# Tuning an antibody Fv against a Roseburia DUF4854 protein

Target, a DUF4854 domain-containing protein from an unclassified Roseburia (possibly a single domain): MEILSEKDTLIYKYTFDEQVITDDVDGDKVKASLEKSLAQQDATMQNVANSLTSYIDQDPIKVRVEYVDADGTTLCKKEYTSGN

Starting Fv: VH: QVQLVQSGAEVKKPGSSVKVSCKASGGTFSNFVISWVRQAPGQGLEWMGWIVVRKGKTNYAQKFQGRVIITADESSNTAYMELNSLKSEDTAVYYCAKVRNEYVGDLPLPITGAFDIWGQGTMVTVSS VL: DIVLTQTPLSLPVSLGDQASISCRSSQSNFLLRLILQKHWYLQKPGQSPKLLIYKASNRASGVPDRFSGSGSGTDFTLKISRVEAEDLGVYFCSQSLPLLLTTFGAGTKLELK

Backbone model:
Amino acid sequence: MEILSEKDTLIYKYTFDEQVITDDVDGDKVKASLEKSLAQQDATMQNVANSLTSYIDQDPIKVRVEYVDADGTTLCKKEYTSGN
Amino acid sequence: QVQLVQSGAEVKKPGSSVKVSCKASGGTFSNFVISWVRQAPGQGLEWMGWIVVRKGKTNYAQKFQGRVIITADESSNTAYMELNSLKSEDTAVYYCAKVRNEYVGDLPLPITGAFDIWGQGTMVTVSS
Amino acid sequence: DIVLTQTPLSLPVSLGDQASISCRSSQSNFLLRLILQKHWYLQKPGQSPKLLIYKASNRASGVPDRFSGSGSGTDFTLKISRVEAEDLGVYFCSQSLPLLLTTFGAGTKLELK
Repeated sequence: MEILSEKDTLIYKYTFDEQVITDDVDGDKVKASLEKSLAQQDATMQNVANSLTSYIDQDPIKVRVEYVDADGTTLCKKEYTSGN
Repeated sequence: QVQLVQSGAEVKKPGSSVKVSCKASGGTFSNFVISWVRQAPGQGLEWMGWIVVRKGKTNYAQKFQGRVIITADESSNTAYMELNSLKSEDTAVYYCAKVRNEYVGDLPLPITGAFDIWGQGTMVTVSS
Repeated sequence: DIVLTQTPLSLPVSLGDQASISCRSSQSNFLLRLILQKHWYLQKPGQSPKLLIYKASNRASGVPDRFSGSGSGTDFTLKISRVEAEDLGVYFCSQSLPLLLTTFGAGTKLELK
């Protein structure tokens, strides 16, 4: 897991070590499964975004989670804005 | 170069409160996040909560919610932890610790939650 | 309710031995396993805890290179390649959700046989 910053956004980026989407794998099912797993932590990630305003003078600040396949293809992502 | 020096040992009765101080020297206190951790005799470490000094923002462990108050005074470079409604189970050494900053790009952020500087500890004994 | 399970709880060694201490999180969620930050502390007798390893594998300032950390997901490990007398004490793993909470393992006592 890498932690990156862009402008007003802190990014939690996970790149899989090996391709998750291959010729034998239904890519839409993989993306939906990752999106469902990500959504289970919406409240937690919203709290992370809200807590960042305690350290950074930027308001609002954003937190984004990105899942990326081994070849660099984005599998899914979700963004949380402080104050929600 | 950063140091945290805590107040001395205390003996308290059940039902009372204790307020432990943690004075920082070195660095810039207003930029610190101060965490409080306790250790009962012969036992492990238990996180209690933290404060962002500059903004006064706190977050408490669920176990201590409603009993702990963490504050900071920038004019004296001192953080405080107050624990109310003391019980014999609250007998412990209480530590303050500074949260480590990590660079994300050019920003030093306390995003790892590692405690890189610790105070010497304050023994609080609760007995009738 | 997230629990960190350290194994072993007691690790008797001879000086010069290799030592390995494991920490396992009860966290089952894939995202949380990735974003939770993993650390190791040493508490020598009569002293405050000291940070050894942060972010699973980064040695804190002044920590010798005989200490190494590794791990991903729910499991993370501290290794000591050659135990020295100053390494004796209690080792705590910790897991932090940045800005929100910290949890500690129960500790592993590294002691002479």

The site combines a helical stretch of the target, from Leu34 to Tyr55, with neighboring strands and loops. Initially, CDR-L1 lies between the helical face and aromatic Tyr14, Phe16 and Tyr67. CDR-L3 sits along Asn47 to Leu52, CDR-H2 meets Thr53 to Asp57, and CDR-H3 reaches the strand around Ile3.

All structures and outcomes here are a model's predictions, plausible but never measured. Numbering is sequential along each chain. Antibody residues are labeled heavy or light, and unlabeled ones are the target's. Each variant is compared with the parent sequence, the best design up to that point.

## CDR-L1 and the helical face

The first variant is light L31F + L34V + P98K. Light Leu31 touches Gln41, Met45 and Val65, light Leu34 touches Met1 and Tyr14, and light Pro98 grazes Tyr12. The predicted effect is negative. Light Phe31 moves to a patch around Leu38 and Tyr67, light Val34 keeps the old partners, and light Lys98 hydrogen-bonds to Val48 and Ser51. Hydrogen bonds to Ser5 and Gln40 disappear elsewhere, perhaps outweighing those gains.

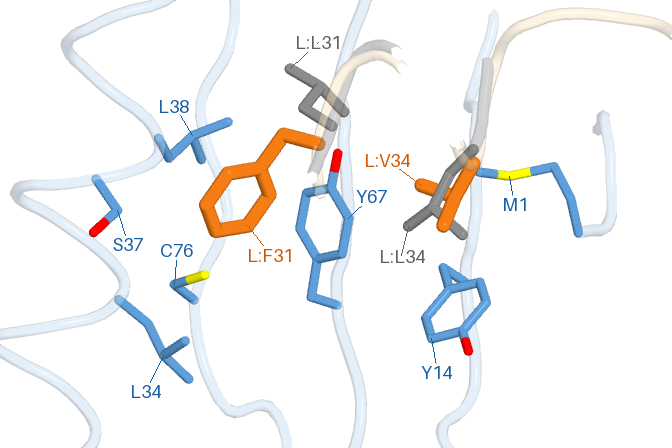
Light L31F + L34V near target Tyr14, Leu38 and Tyr67, with old side chains gray, new ones orange and target residues blue. Throughout, dashed lines are the polar contacts of just the one model drawn; the description keeps to bonds found in a majority of the models.

Light F30L replaces a ring that rests against Tyr14, Phe16 and Tyr67. Predicted affinity is essentially unchanged, and the parent sequence stays. The leucine keeps only Tyr67, while light Asn29 gains a hydrogen bond to the Ser37 backbone. The ring seems dispensable, or that bond compensates.

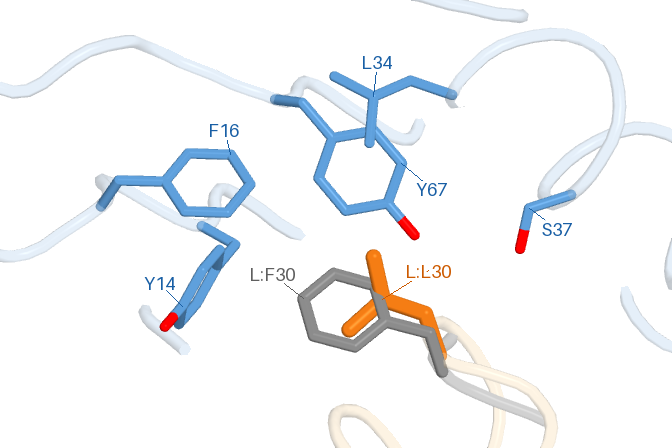
Light F30L with target Tyr14, Phe16 and Tyr67.

## CDR-H2 and the surrounding loops

Next comes heavy K55E + light F30L + light L99V. Heavy Lys55 forms a salt bridge with Asp57 and hydrogen-bonds to the Thr53 and Ile56 backbone. Light Phe30 lies on the aromatics, and light Leu99 on Ser51 and Leu52. This combination is expected to reduce affinity. Heavy Glu55 retains only a contact with Ser54, and light Val99 touches Val48, Ser51 and Tyr55. Since F30L alone is neutral, an acid facing Asp57 is the likeliest problem, though L99V may contribute.

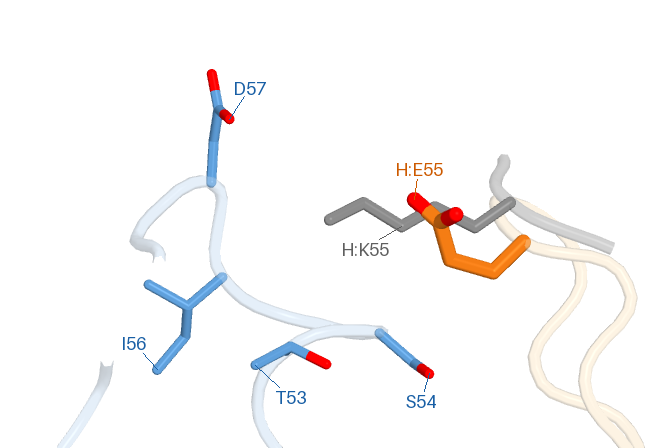
Heavy K55E with target Thr53, Ser54, Ile56 and Asp57.

Heavy V52I + light L32F + light L34D changes side chains that touch Ser54 and Tyr55, Gln41 and Thr44, and Met1 and Tyr14, respectively. The predicted effect is negative. The model cannot place this variant reliably, so contacts offer no explanation. Crowding, or an acid on a nonpolar surface, is possible.

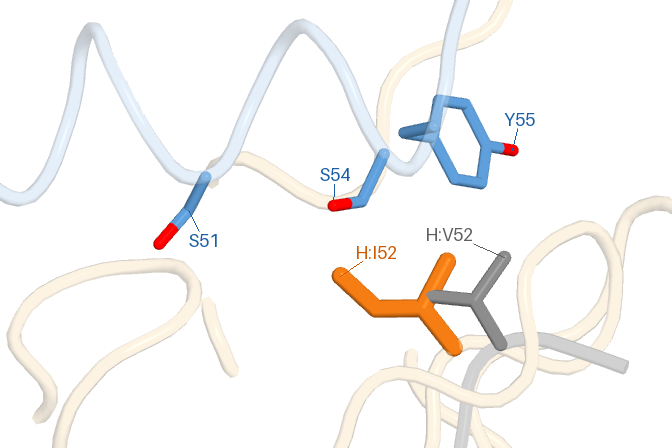
Heavy V52I with target Ser51, Ser54 and Tyr55.

In heavy R54H + heavy V104L + light N29H, the outgoing arginine hydrogen-bonds to the Tyr55 backbone, the valine covers Ile3 to Ser5 and Leu10, and the asparagine hydrogen-bonds to Gln40. No real change in affinity is predicted, so the swaps are dropped. Both histidines preserve the old bonds, and light His29 adds bonds to Ser37, while heavy Leu104 loses Leu4 and Leu10. Gains and losses may cancel.

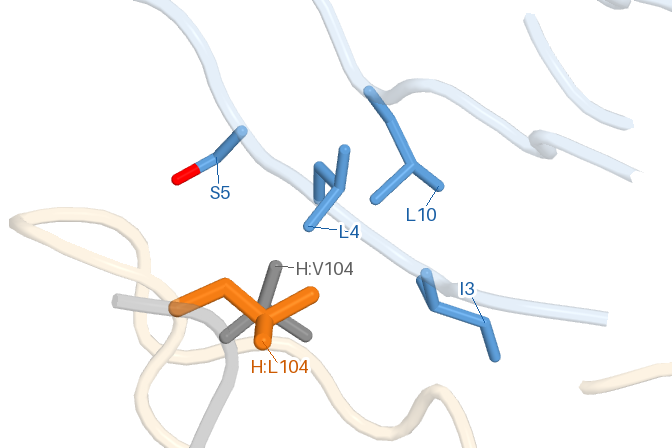
Heavy V104L with target Ile3, Leu4, Ser5 and Leu10.

## CDR-L1, CDR-H3 and the strands

Heavy L107R + light L34R + light L36Y alters two leucines with no lasting target contact, plus light Leu34, which touches Met1 and Tyr14. The predicted effect is strongly positive, and this becomes the parent sequence. Light Arg34 lies against Tyr14 and Phe16, heavy Arg107 brushes the area around Lys7 and Gln58, and light Tyr36 finds no consistent partner. Light Phe30 and light Leu31 now reach target Leu34. A better-seated CDR-L1 may explain the gain, but no single swap can be credited.

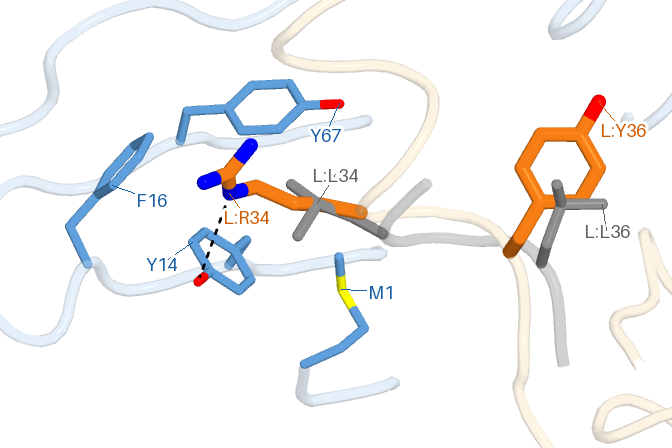
Light L34R + L36Y with target Met1, Tyr14, Phe16 and Tyr67.

Heavy V104I + light L31I + light L32G follows. Heavy Val104 covers Ile3 to Ser5. Light Leu31 now nestles among Leu34, Ser37, Leu38 and Tyr67, hydrogen-bonding to Tyr67 through its backbone, and light Leu32 touches Gln41 and Thr44. The variant is expected to reduce affinity sharply. No dependable binding geometry emerges, so any reason is a guess, but glycine removes a contacting side chain and could loosen the loop.

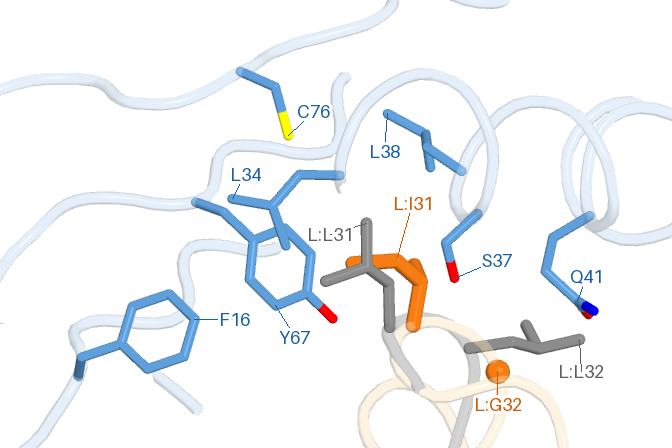
Light L31I + L32G with target Leu34, Leu38, Gln41 and Tyr67.

Light L31V changes only the leucine in that Leu34, Leu38 and Tyr67 patch. The predicted effect is strongly negative. Valine keeps the backbone bond but no longer reaches Leu34, and light Arg34 and light Ile35 lose Phe16 and Tyr67, respectively. Leucine's shape probably matters, since valine is shorter and, like isoleucine, branches close to the backbone.

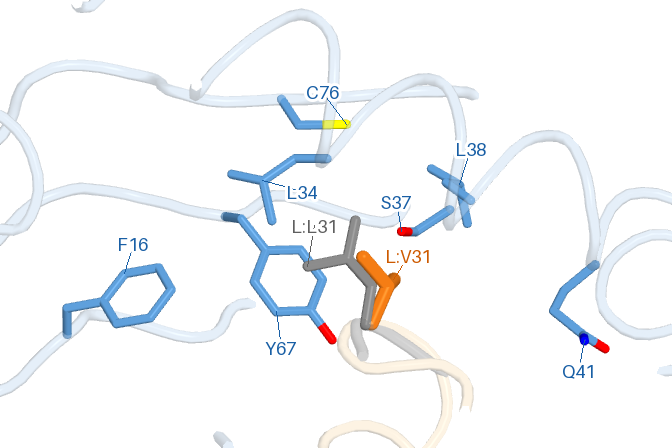
Light L31V with target Leu34, Ser37, Leu38 and Tyr67.

## CDR-L3 and CDR-H2 around Tyr55

Light P98D replaces a proline whose backbone hydrogen-bonds to Ser51. The swap is expected to enhance affinity and joins the parent sequence. Aspartate hydrogen-bonds to both Ser51 and Tyr55 and touches Val48, while light Leu97 and heavy Ile111 pick up Tyr12. A short acceptor seems well matched to those two hydroxyls, despite some lost heavy-chain contacts with Tyr55.

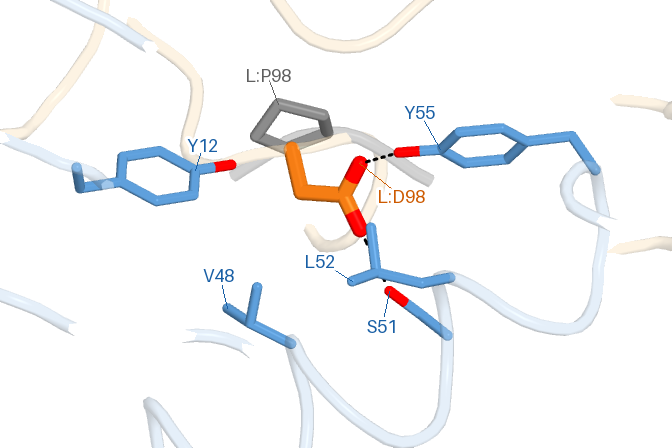
Light P98D with target Val48, Ser51 and Tyr55.

Heavy R54I removes an arginine that bonds to the Tyr55 backbone and now forms a salt bridge with Asp57. The predicted effect is neutral, and the arginine stays. Isoleucine makes no persistent contact, suggesting that those polar interactions add little overall.

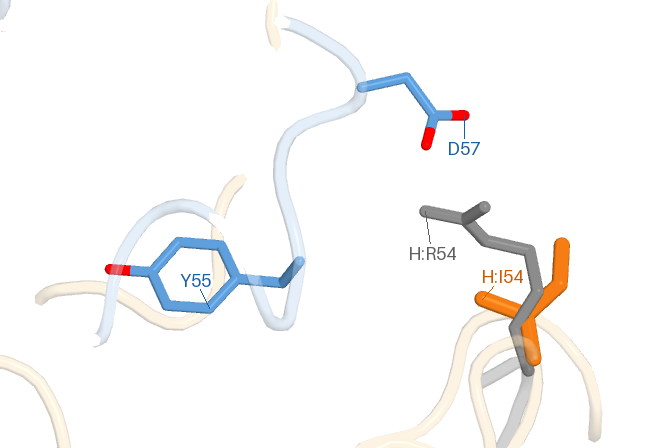
Heavy R54I with target Tyr55 and Asp57.

Consider heavy V52N + light D98I + light L100H. Heavy Val52 touches Ser54 and Tyr55, light Asp98 bonds to Ser51 and Tyr55, and light Leu100 lies over Asn47, Val48 and Ser51. A large drop in affinity is predicted. Heavy Asn52 keeps only Tyr55, light Ile98 trades the hydrogen bonds for contacts with Tyr12, Val48 and Leu52, and light His100 only skims the helix. Weaker anchoring of CDR-L3 is a plausible cause.

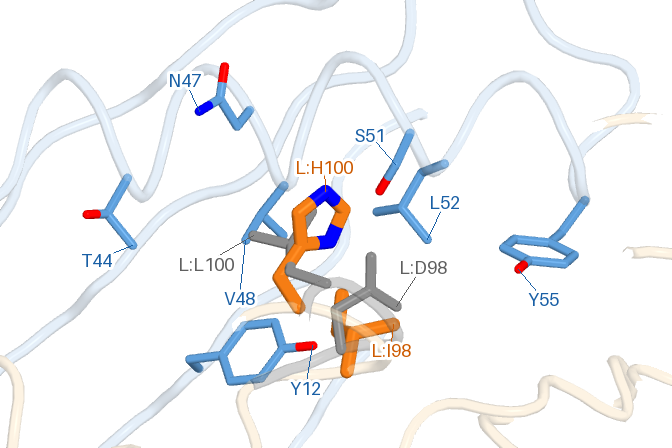
Light D98I + L100H with target Asn47, Val48, Ser51 and Tyr55.

## The light chain near Met45 and Tyr67

Light N29D + I35Y + L97I replaces an asparagine bonded to Ser37, an isoleucine touching Met45 and Tyr67, and a leucine against Tyr12 and Val48. The predicted effect is again strongly negative. The Fv settles in a different position, with light Asp29 just grazing Gln41 and the other new side chains disengaged. Any of the swaps could be responsible.

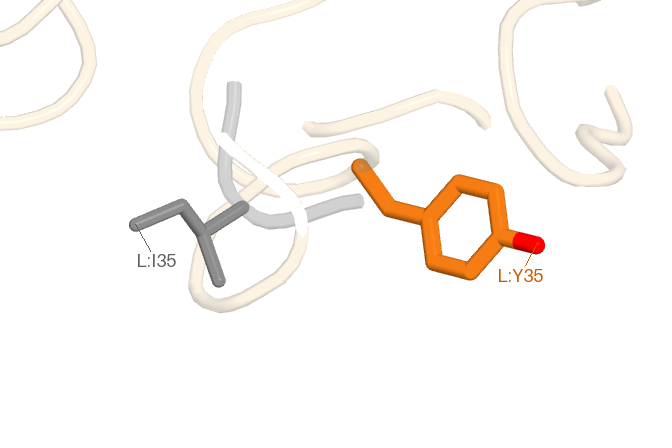
Light I35Y, with the old binder overlaid on the new pose and no target residue near enough to draw.

Light I35M alters only the isoleucine against Met45 and Tyr67. It is expected to reduce affinity greatly. Methionine holds neither partner, the Fv moves again, and light Asn29 loses its bond to the Ser37 backbone. Since the tyrosine variant behaves similarly, isoleucine's compact, branched shape probably helps position the loop.

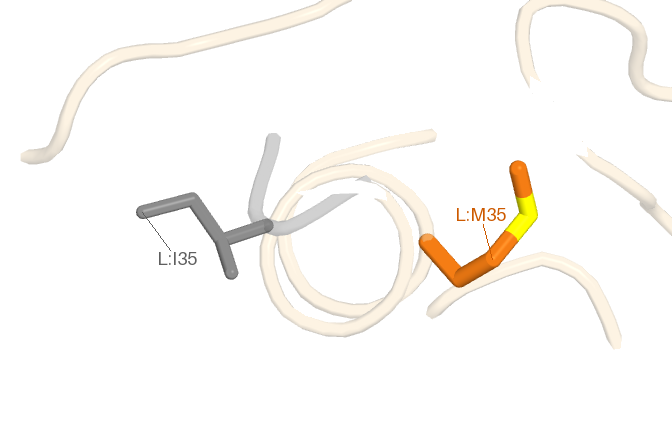
Light I35M, with the old binder superimposed on the new pose and no target residue within drawing range.

## The heavy loops and their light-chain neighbors

Heavy K55Q + heavy V104Y + light D98I changes the lysine paired with Asp57, the valine over Ile3 to Ser5, and the aspartate bonded to Ser51 and Tyr55. The predicted effect is large and negative. Heavy Gln55 keeps Thr53 and Ser54 but loses the salt bridge, heavy Tyr104 touches only Ile3, and light Ile98 again lacks the hydrogen bonds. The losses probably add up.

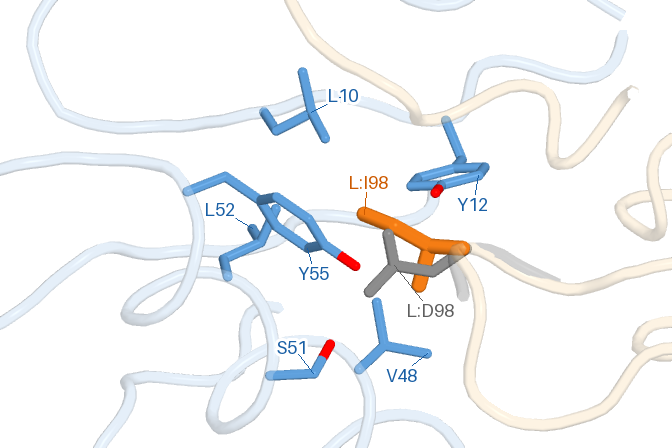
Light D98I with target Val48, Ser51, Leu52 and Tyr55.

In heavy V52A + heavy P108Y + light R34L, the outgoing valine touches Ser54 and Tyr55, the proline has no regular partner, and the arginine rests on Tyr14 and Phe16. This set is expected to enhance affinity and is carried forward. The restored light Leu34 touches Tyr14, Phe16 and Tyr67, heavy Ala52 keeps Ser54, and heavy Tyr108 stays unengaged. Heavy Arg107 gains a hydrogen bond to the Lys7 backbone. That bond and the fuller aromatic contact may both help, and arginine appears unnecessary at light position 34.

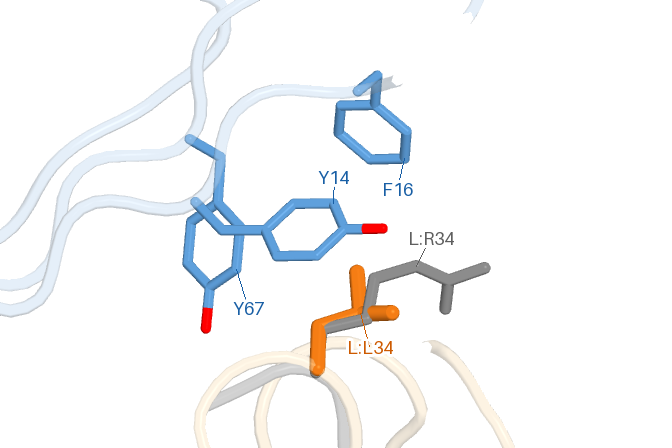
Light R34L with target Tyr14, Phe16 and Tyr67.

## The whole interface

That variant is the best overall. It differs from the start by heavy V52A + L107R + P108Y and light L36Y + P98D, and is predicted to bind far better, with a confidently modeled interface.

Final Fv: VH: QVQLVQSGAEVKKPGSSVKVSCKASGGTFSNFVISWVRQAPGQGLEWMGWIAVRKGKTNYAQKFQGRVIITADESSNTAYMELNSLKSEDTAVYYCAKVRNEYVGDRYLPITGAFDIWGQGTMVTVSS VL: DIVLTQTPLSLPVSLGDQASISCRSSQSNFLLRLIYQKHWYLQKPGQSPKLLIYKASNRASGVPDRFSGSGSGTDFTLKISRVEAEDLGVYFCSQSLDLLLTTFGAGTKLELK

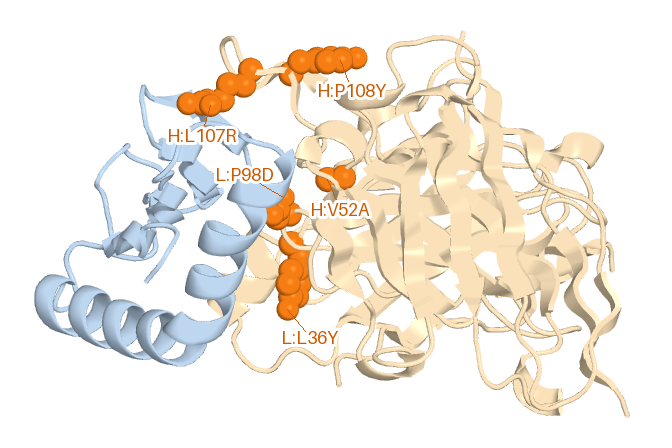
The final complex, with the target pale blue, the binder pale orange and side chains that differ from the start as orange spheres.

The predictions favor closely fitting aliphatic side chains in CDR-L1: light Leu31 against Leu34, Leu38 and Tyr67, light Ile35 beside Tyr67, and, less certainly, light Leu34 on the aromatics. In CDR-L3 they favor light Asp98 bonding to Ser51 and Tyr55, flanked by leucines.

With evidence only from combined swaps, they also favor positive heavy Lys55 facing Asp57, a small heavy residue 52, a modest aliphatic at heavy 104, and heavy Arg107 near Lys7 and Gln58. Heavy position 54 and light position 30 look tolerant. The swaps to avoid are those that shorten light Leu31, replace light Ile35 with something longer or bulkier, make light position 98 nonpolar, or remove the positive charge at heavy position 55.